Engineer: The target is a methyl-accepting transducer domain-containing protein from Marinobacter.

Its sequence is: MLAARGEKGRESLIRLSHEIQQVAEKIRSLENKSTDIRRVVDVITEIADQTNLLALNAAIEAARAGEHGRGFSVVADEVRSLAQRTQASTSEIREVIESLVGESQQTATVMQAGLQQVEDNRVLSEQVAQSLNDIGDAIDHITRMGEQIASAAAAREKGGAL

The starting binder is: MKKRIKKEIKRINKLIKENENDNPEYLKVLKKIKIILLILLVLPEQIEETAEEFKASGGNPEVFKKGMKKVDKLVKKYQKII

The two are predicted to dock like this:
Amino acid sequence: MLAARGEKGRESLIRLSHEIQQVAEKIRSLENKSTDIRRVVDVITEIADQTNLLALNAAIEAARAGEHGRGFSVVADEVRSLAQRTQASTSEIREVIESLVGESQQTATVMQAGLQQVEDNRVLSEQVAQSLNDIGDAIDHITRMGEQIASAAAAREKGGAL
Amino acid sequence: MKKRIKKEIKRINKLIKENENDNPEYLKVLKKIKIILLILLVLPEQIEETAEEFKASGGNPEVFKKGMKKVDKLVKKYQKII
């Protein structure tokens, strides 16, 4: 009964360890994908900033051309506004991605700690089993000593009758 | 600039394929990023070309008008997305 319960407990721990490992792999894959998106968002941010500067320079050159360039300042202002809205949109995406990566990293840390605790419990169970075997051996030894004492007492009584 | 954007479009296309049947909100973000990259592939170059052609023409208003119509089309398309 005790050995059968230990075996079932071990099987459950092995199955749980396998499932935790699969979850950890999926979290690592998500972390890698999120890192790829962060890189792309950084590129978008850089290019939006460069586009804003190009639009500003174009508006300045148009203004230097006099009245013929003034109408184009409105379109340059629209490009500037669009670059600013892009910056806001990419900042929002960055915040979501940073939160997702942080949550994934913390989940992975918790999962690794759980795996270590499962392994520690396995080692402890083996130590308990060994301690029980040692106790059994000690009981056997005490039993044999008790038989030797009884035999010696019987022999002394017999020899002393003489 | 152009090579960097094309490289990132390739990366986004791969991510869209890998997540096709996964999280719909994640897929929406990927598709939005792709459209932004496609427009940014063309928009800064069009602005730069328009400014350079205007300068080279000695401030010819018809040259600027033509280029800025193209820029305006791209801006309006981009505004719809973001």

Analyst: However plausible they look, the structures and binding effects discussed here are computed predictions, not measurements.

Engineer: What does L37V do in the binder's second helix?

Analyst: It is predicted to be severely damaging. Binder L37 rests against target V40 and I44, and with valine there the binder can no longer be placed reliably on the target. Valine is also hydrophobic, but it is shorter and less favorable in a helix, so lost reach or a less stable helix may be responsible. The starting sequence remains the working design.

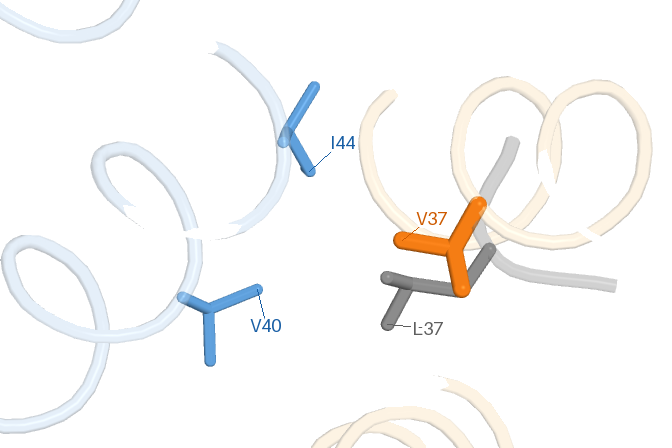
Binder L37V is shown with the old side chain in gray, the new one in orange, and target V40 and I44 in blue. Here and below, any dashes link polar atoms that lie close in one sampled model; a bond that most other predictions lack is treated as absent in the text.

Engineer: How about L43F, Y78F and I82V together?

Analyst: The predicted effect is strongly negative. In the working design, L43 in the second helix meets target T51, Y78 in the third lies against target L82 and hydrogen-bonds to T86, and the terminal I82 touches target R85. Phenylalanine lacks the hydroxyl for that hydrogen bond, but the variant has no dependable bound model, and no single substitution can be blamed. None is kept.

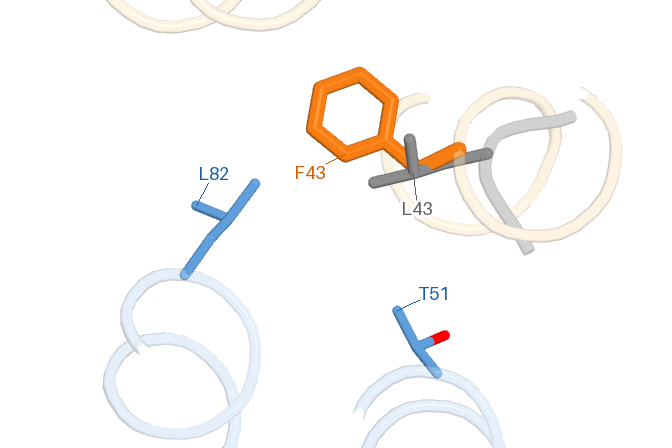
Binder L43F is shown with target T51 and L82.

Engineer: What happens with L40K, F64A and M68N?

Analyst: They are predicted to be tolerated, with no clear gain, so the working design stays. In the second helix, binder K40 keeps leucine's contacts with target I44 and I47 and adds A48, plausibly through lysine's long hydrocarbon stem. In the third, F64A gives up packing against target A62 and F72, while binder N68 retains target F72 and V75 and adds a hydrogen bond to the G71 backbone. Gains and losses may cancel.

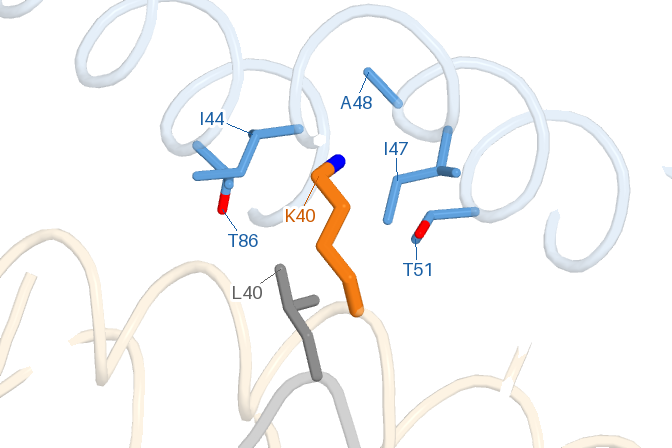
Binder L40K appears among target I44, I47, A48, T51 and T86.

Engineer: And I82Q, at the binder's C-terminus?

Analyst: It is predicted to be highly damaging and is dropped. Isoleucine lies against target R85, whereas glutamine finds no lasting partner. Distant contacts shift too: binder T50 and A51 gain target F72, and binder L37 loses target V40. A hydrophobic terminal residue may help seat the whole binder.

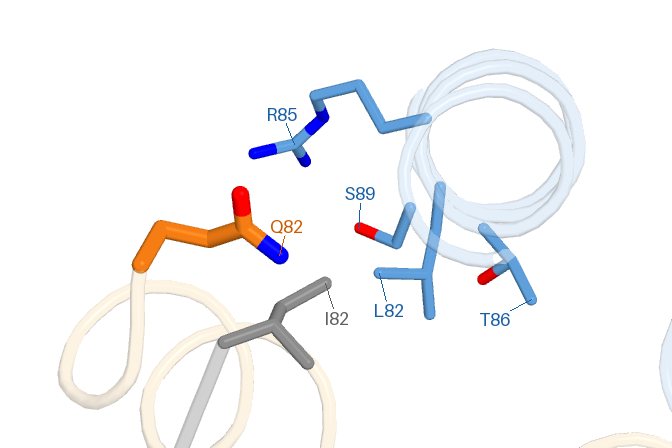
Binder I82Q is shown near target L82, R85, T86 and S89.

Engineer: What about combining R4A, L43F and P61A?

Analyst: The predicted effect is again strongly negative, and the working design is unchanged. R4A removes the charge behind the first helix's salt bridge to target E46, L43F enlarges the side chain facing target T51, and P61A replaces a third-helix contact with target H68. No trustworthy complex emerges. Both variants containing L43F fare badly, which makes it a suspect, but neither isolates it.

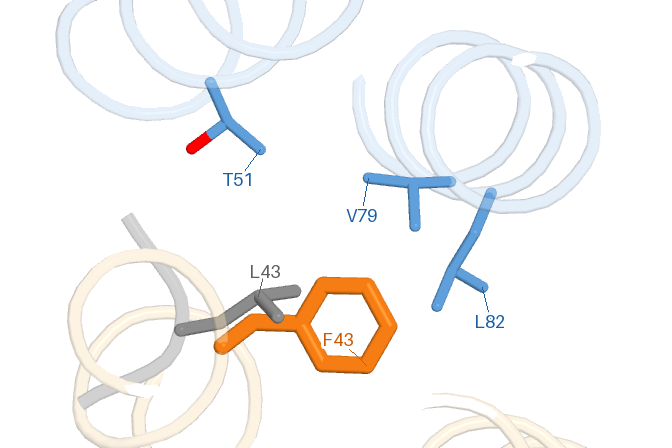
Binder L43F appears beside target T51, V79 and L82.

Engineer: How does Q79N in the third helix fare?

Analyst: It is predicted to be advantageous. Binder Q79 only grazes target L82 and R85. Asparagine settles against R85 and forms hydrogen bonds with it, including through the backbone. Being one methylene shorter, it seems to hold the same amide group in a better place. Elsewhere, binder I47 gains target A55, although binder L30 and L37 lose target I37 and V40, respectively. Q79N enters the working design.

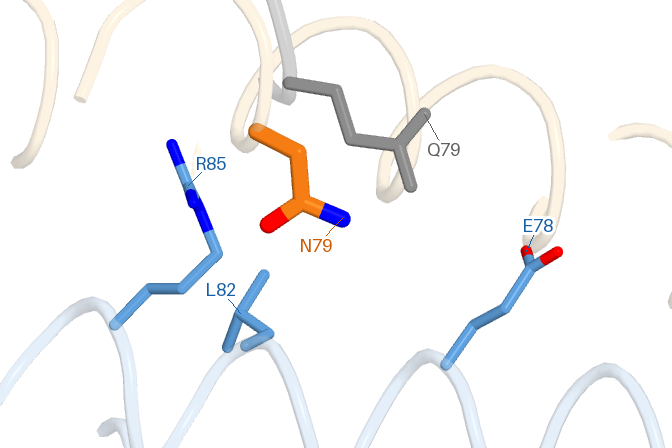
Binder Q79N is shown with target E78, L82 and R85.

Engineer: On that background, what does I36L do?

Analyst: The predicted effect is neutral. In the binder's second helix, leucine preserves the contact with target I44 and also reaches T86 and S89. Meanwhile binder E8, V29 and L43 lose target V43, I93 and T51, respectively. The packing seems redistributed without being improved, and the working design keeps I36.

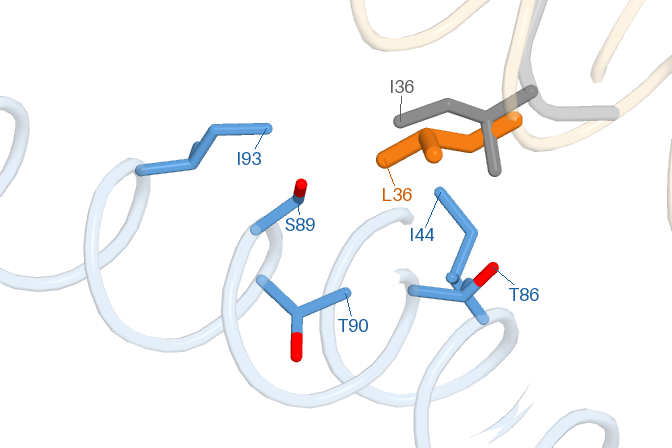
Binder I36L appears among target I44, T86, S89, T90 and I93.

Engineer: What comes of Y26L, D72R and V75A?

Analyst: The predicted effect is positive, and all three join Q79N in the working design. In the third helix, binder D72 sits close to the similarly negative target E78. Arginine removes that pairing and lies along target V74 and V75. Binder A75 keeps valine's contact with target E78 but loses L82. In the second helix, binder Y26 packs against target K33, I37 and I97, while leucine only skims that region. Relief of charge repulsion is an appealing explanation, but the gain belongs to the combination.

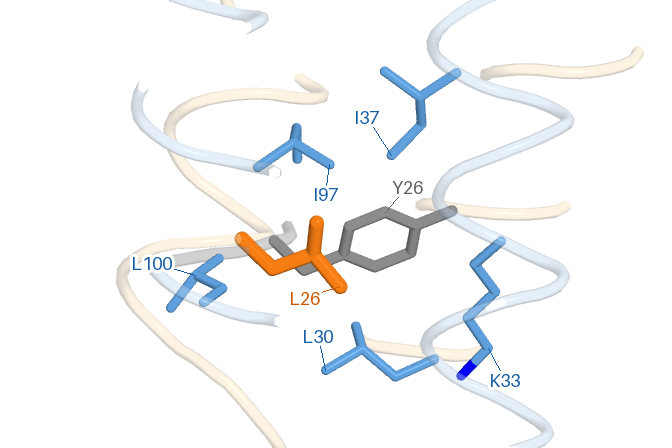
Binder Y26L is shown with target L30, K33, I37, I97 and L100.

Engineer: And I5Y, L26R and F64A together?

Analyst: That variant is predicted to be very damaging and is not kept. Binder Y5 retains target I47 and adds V43, but its first-helix neighbor E8 loses target V40, and binder M1 loses target I47 and Q50. Binder R26 loses leucine's light contacts, and A64 gives up target A62 and F72. F64A also occurs in a tolerated variant, so either its cost depends on context or the other substitutions do the harm.

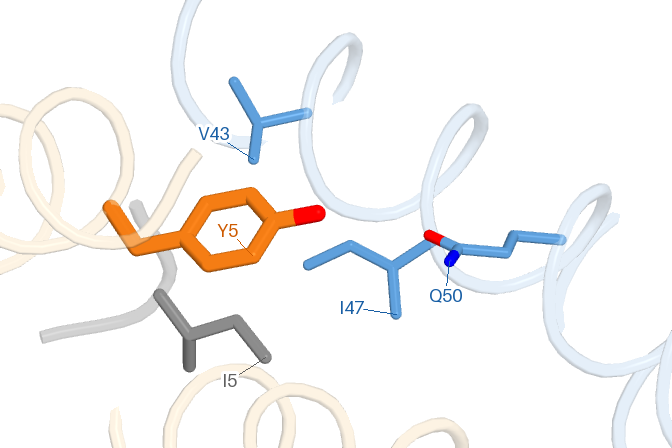
Binder I5Y appears beside target V43, I47 and Q50.

Engineer: What does E25W do in the second helix?

Analyst: Its predicted effect is negative, so E25 stays. The glutamate touches target L100, and tryptophan touches target V96 instead. An aromatic ring would seem to suit these hydrophobic neighbors, and the contacts do not explain the decline.

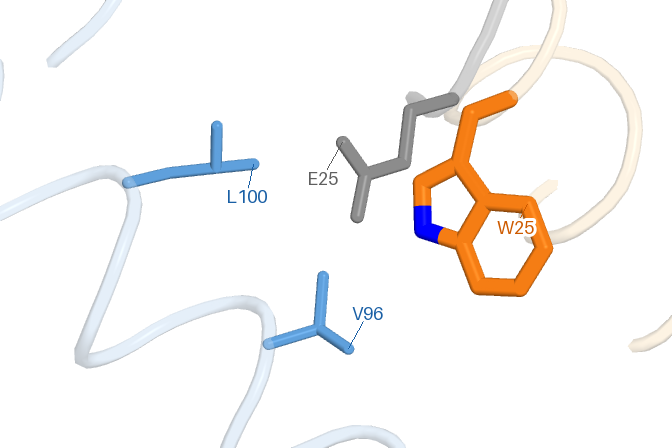
Binder E25W is shown with target V96 and L100.

Engineer: How about L15Q, E18Q and N23V?

Analyst: They are predicted to be damaging and are set aside. In the first helix, binder Q15 keeps leucine's contact with target K33 and adds a hydrogen bond to target D36. Binder position 18 and loop position 23 only brush target K33 and L100, respectively, before and after. No lost contact accounts for the result, so an added hydrogen bond is no guarantee of improvement.

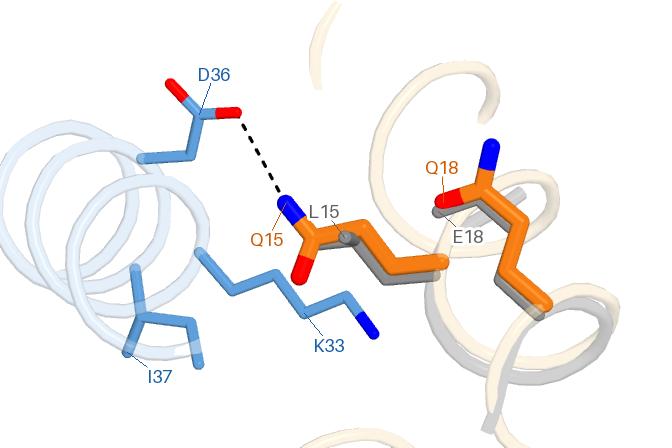
Binder L15Q and E18Q appear near target K33, D36 and I37.

Engineer: What happens with L43V alone?

Analyst: It is predicted to be tolerated. Valine trades leucine's contact with target T51 for one with target L82, which binder I39 now also touches. A smaller aliphatic side chain apparently fits this part of the second helix too. With no clear advantage, the working design retains L43.

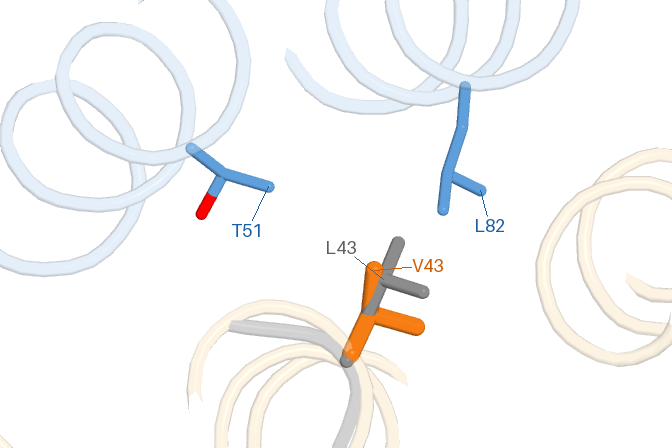
Binder L43V is shown beside target T51 and L82.

Engineer: And V71L in the third helix?

Analyst: Predicted binding is essentially unchanged. Binder V71 touches target V75, and the longer leucine reaches target F72 as well. Binder F64 already covers that ring, which may be why the extra contact adds little. V71 stays.

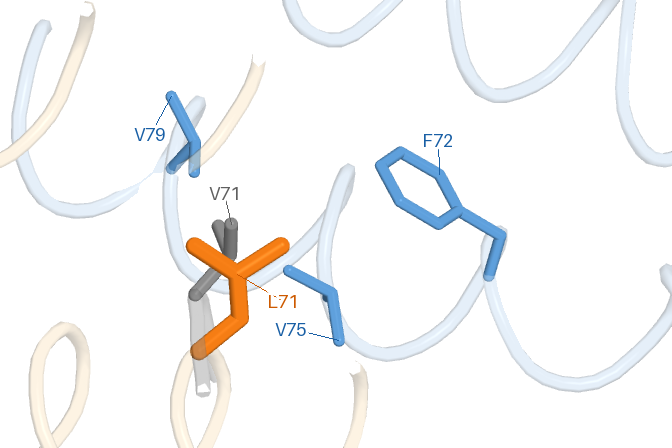
Binder V71L appears with target F72, V75 and V79.

Engineer: What about I5L in the first helix?

Analyst: It is predicted to be tolerated, without a gain that would carry it forward. Both isomers rest on target I47, suggesting that either aliphatic shape serves. A salt bridge also appears between binder R11 and target D36, with no evident net benefit.

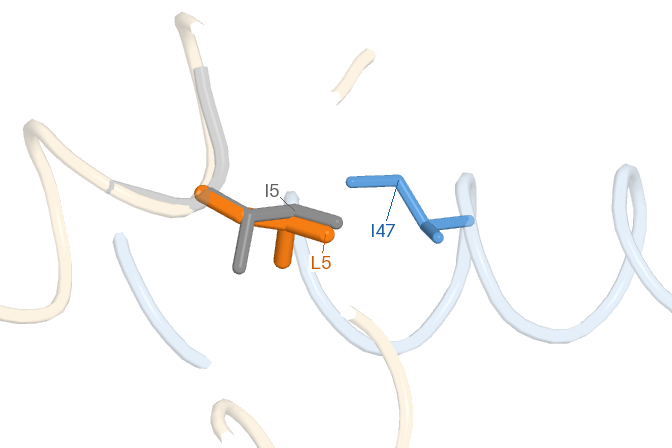
Binder I5L is shown next to target I47.

Engineer: How do L26A, L43K and R72W fare together?

Analyst: The predicted effect is strongly negative, and none is adopted. L26A shortens a lightly engaged side chain, L43K puts a charge where leucine meets target T51, and R72W puts a bulky ring where arginine lies along target V74 and V75. Burying the lysine could be costly, but the bound arrangement is too uncertain to show new contacts, and the three effects cannot be separated.

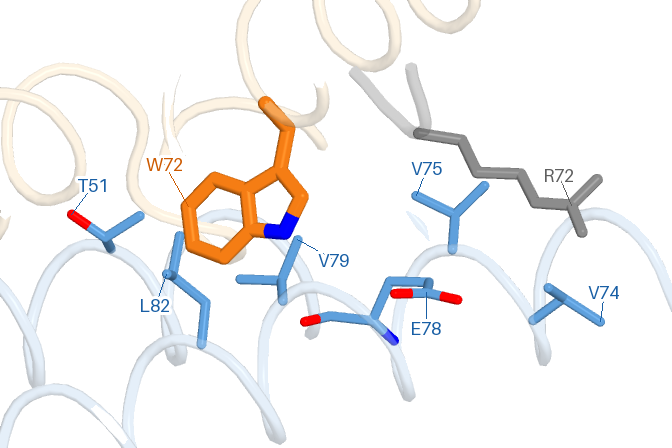
Binder R72W, with the variant laid onto the earlier design's pose, is shown with target residues including V74, V75 and E78.

Engineer: What does P44S do in the second helix?

Analyst: The predicted effect is neutral. Binder P44 sits against target T51, while serine makes only glancing contact with T51 and L54. Binder L37 and L40 lose target V40 and I44, respectively, and binder A75 gains target V79. Replacing proline might ease helical strain enough to offset the looser packing, though the contacts cannot establish that. P44 stays.

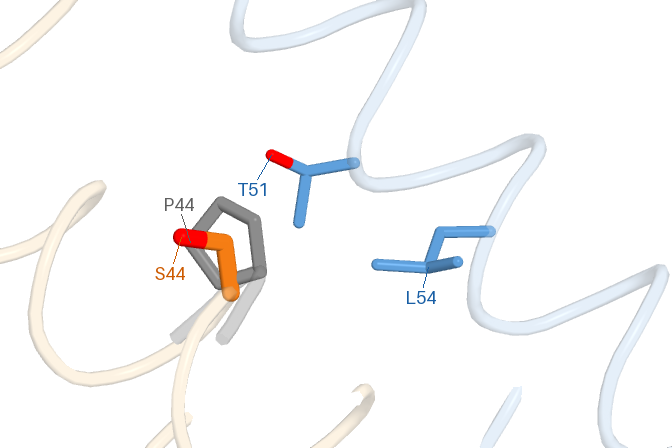
Binder P44S appears beside target T51 and L54.

Engineer: Which design comes out best overall?

Analyst: It is the working design carrying Y26L, D72R, V75A and Q79N. It is predicted to be far better than the start, and its interface is modelled with confidence.

Its sequence is: MKKRIKKEIKRINKLIKENENDNPELLKVLKKIKIILLILLVLPEQIEETAEEFKASGGNPEVFKKGMKKVRKLAKKYNKII

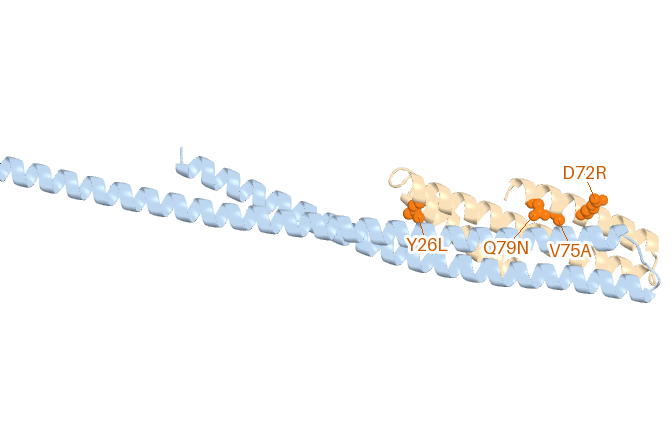
The final complex is shown with the target in pale blue, the binder in pale orange, and side chains that differ from the start as orange spheres.

Engineer: What does this target want from a binder?

Analyst: The predictions favor a long hydrophobic face. Binder I5, I12, I36, L37 and L40 cover target V40, I44 and I47. Binder L43, P44 and I47 continue over target T51, L54 and A55, and binder F54, F64, M68 and V71 meet target A62, A65, F72 and V75. Single substitutions argue most strongly for keeping binder L37 over valine and I82 over glutamine, while positions 5, 36, 43 and 71 accept another aliphatic side chain.

Around that face, they favor well-placed polar groups. The clearest is binder N79, which in the final model hydrogen-bonds with target E78, L82 and R85. Binder R4 and K32 form salt bridges with target E46 and E92. Arginine in place of aspartate at binder position 72 also looks suitable, though it is supported only alongside L26 and A75.

The predictions discourage tryptophan at binder position 25 and, on evidence from combinations only, aromatic or charged residues at 43. They also caution against judging a substitution by the contacts it adds, since several variants gain contacts without any rise in predicted binding.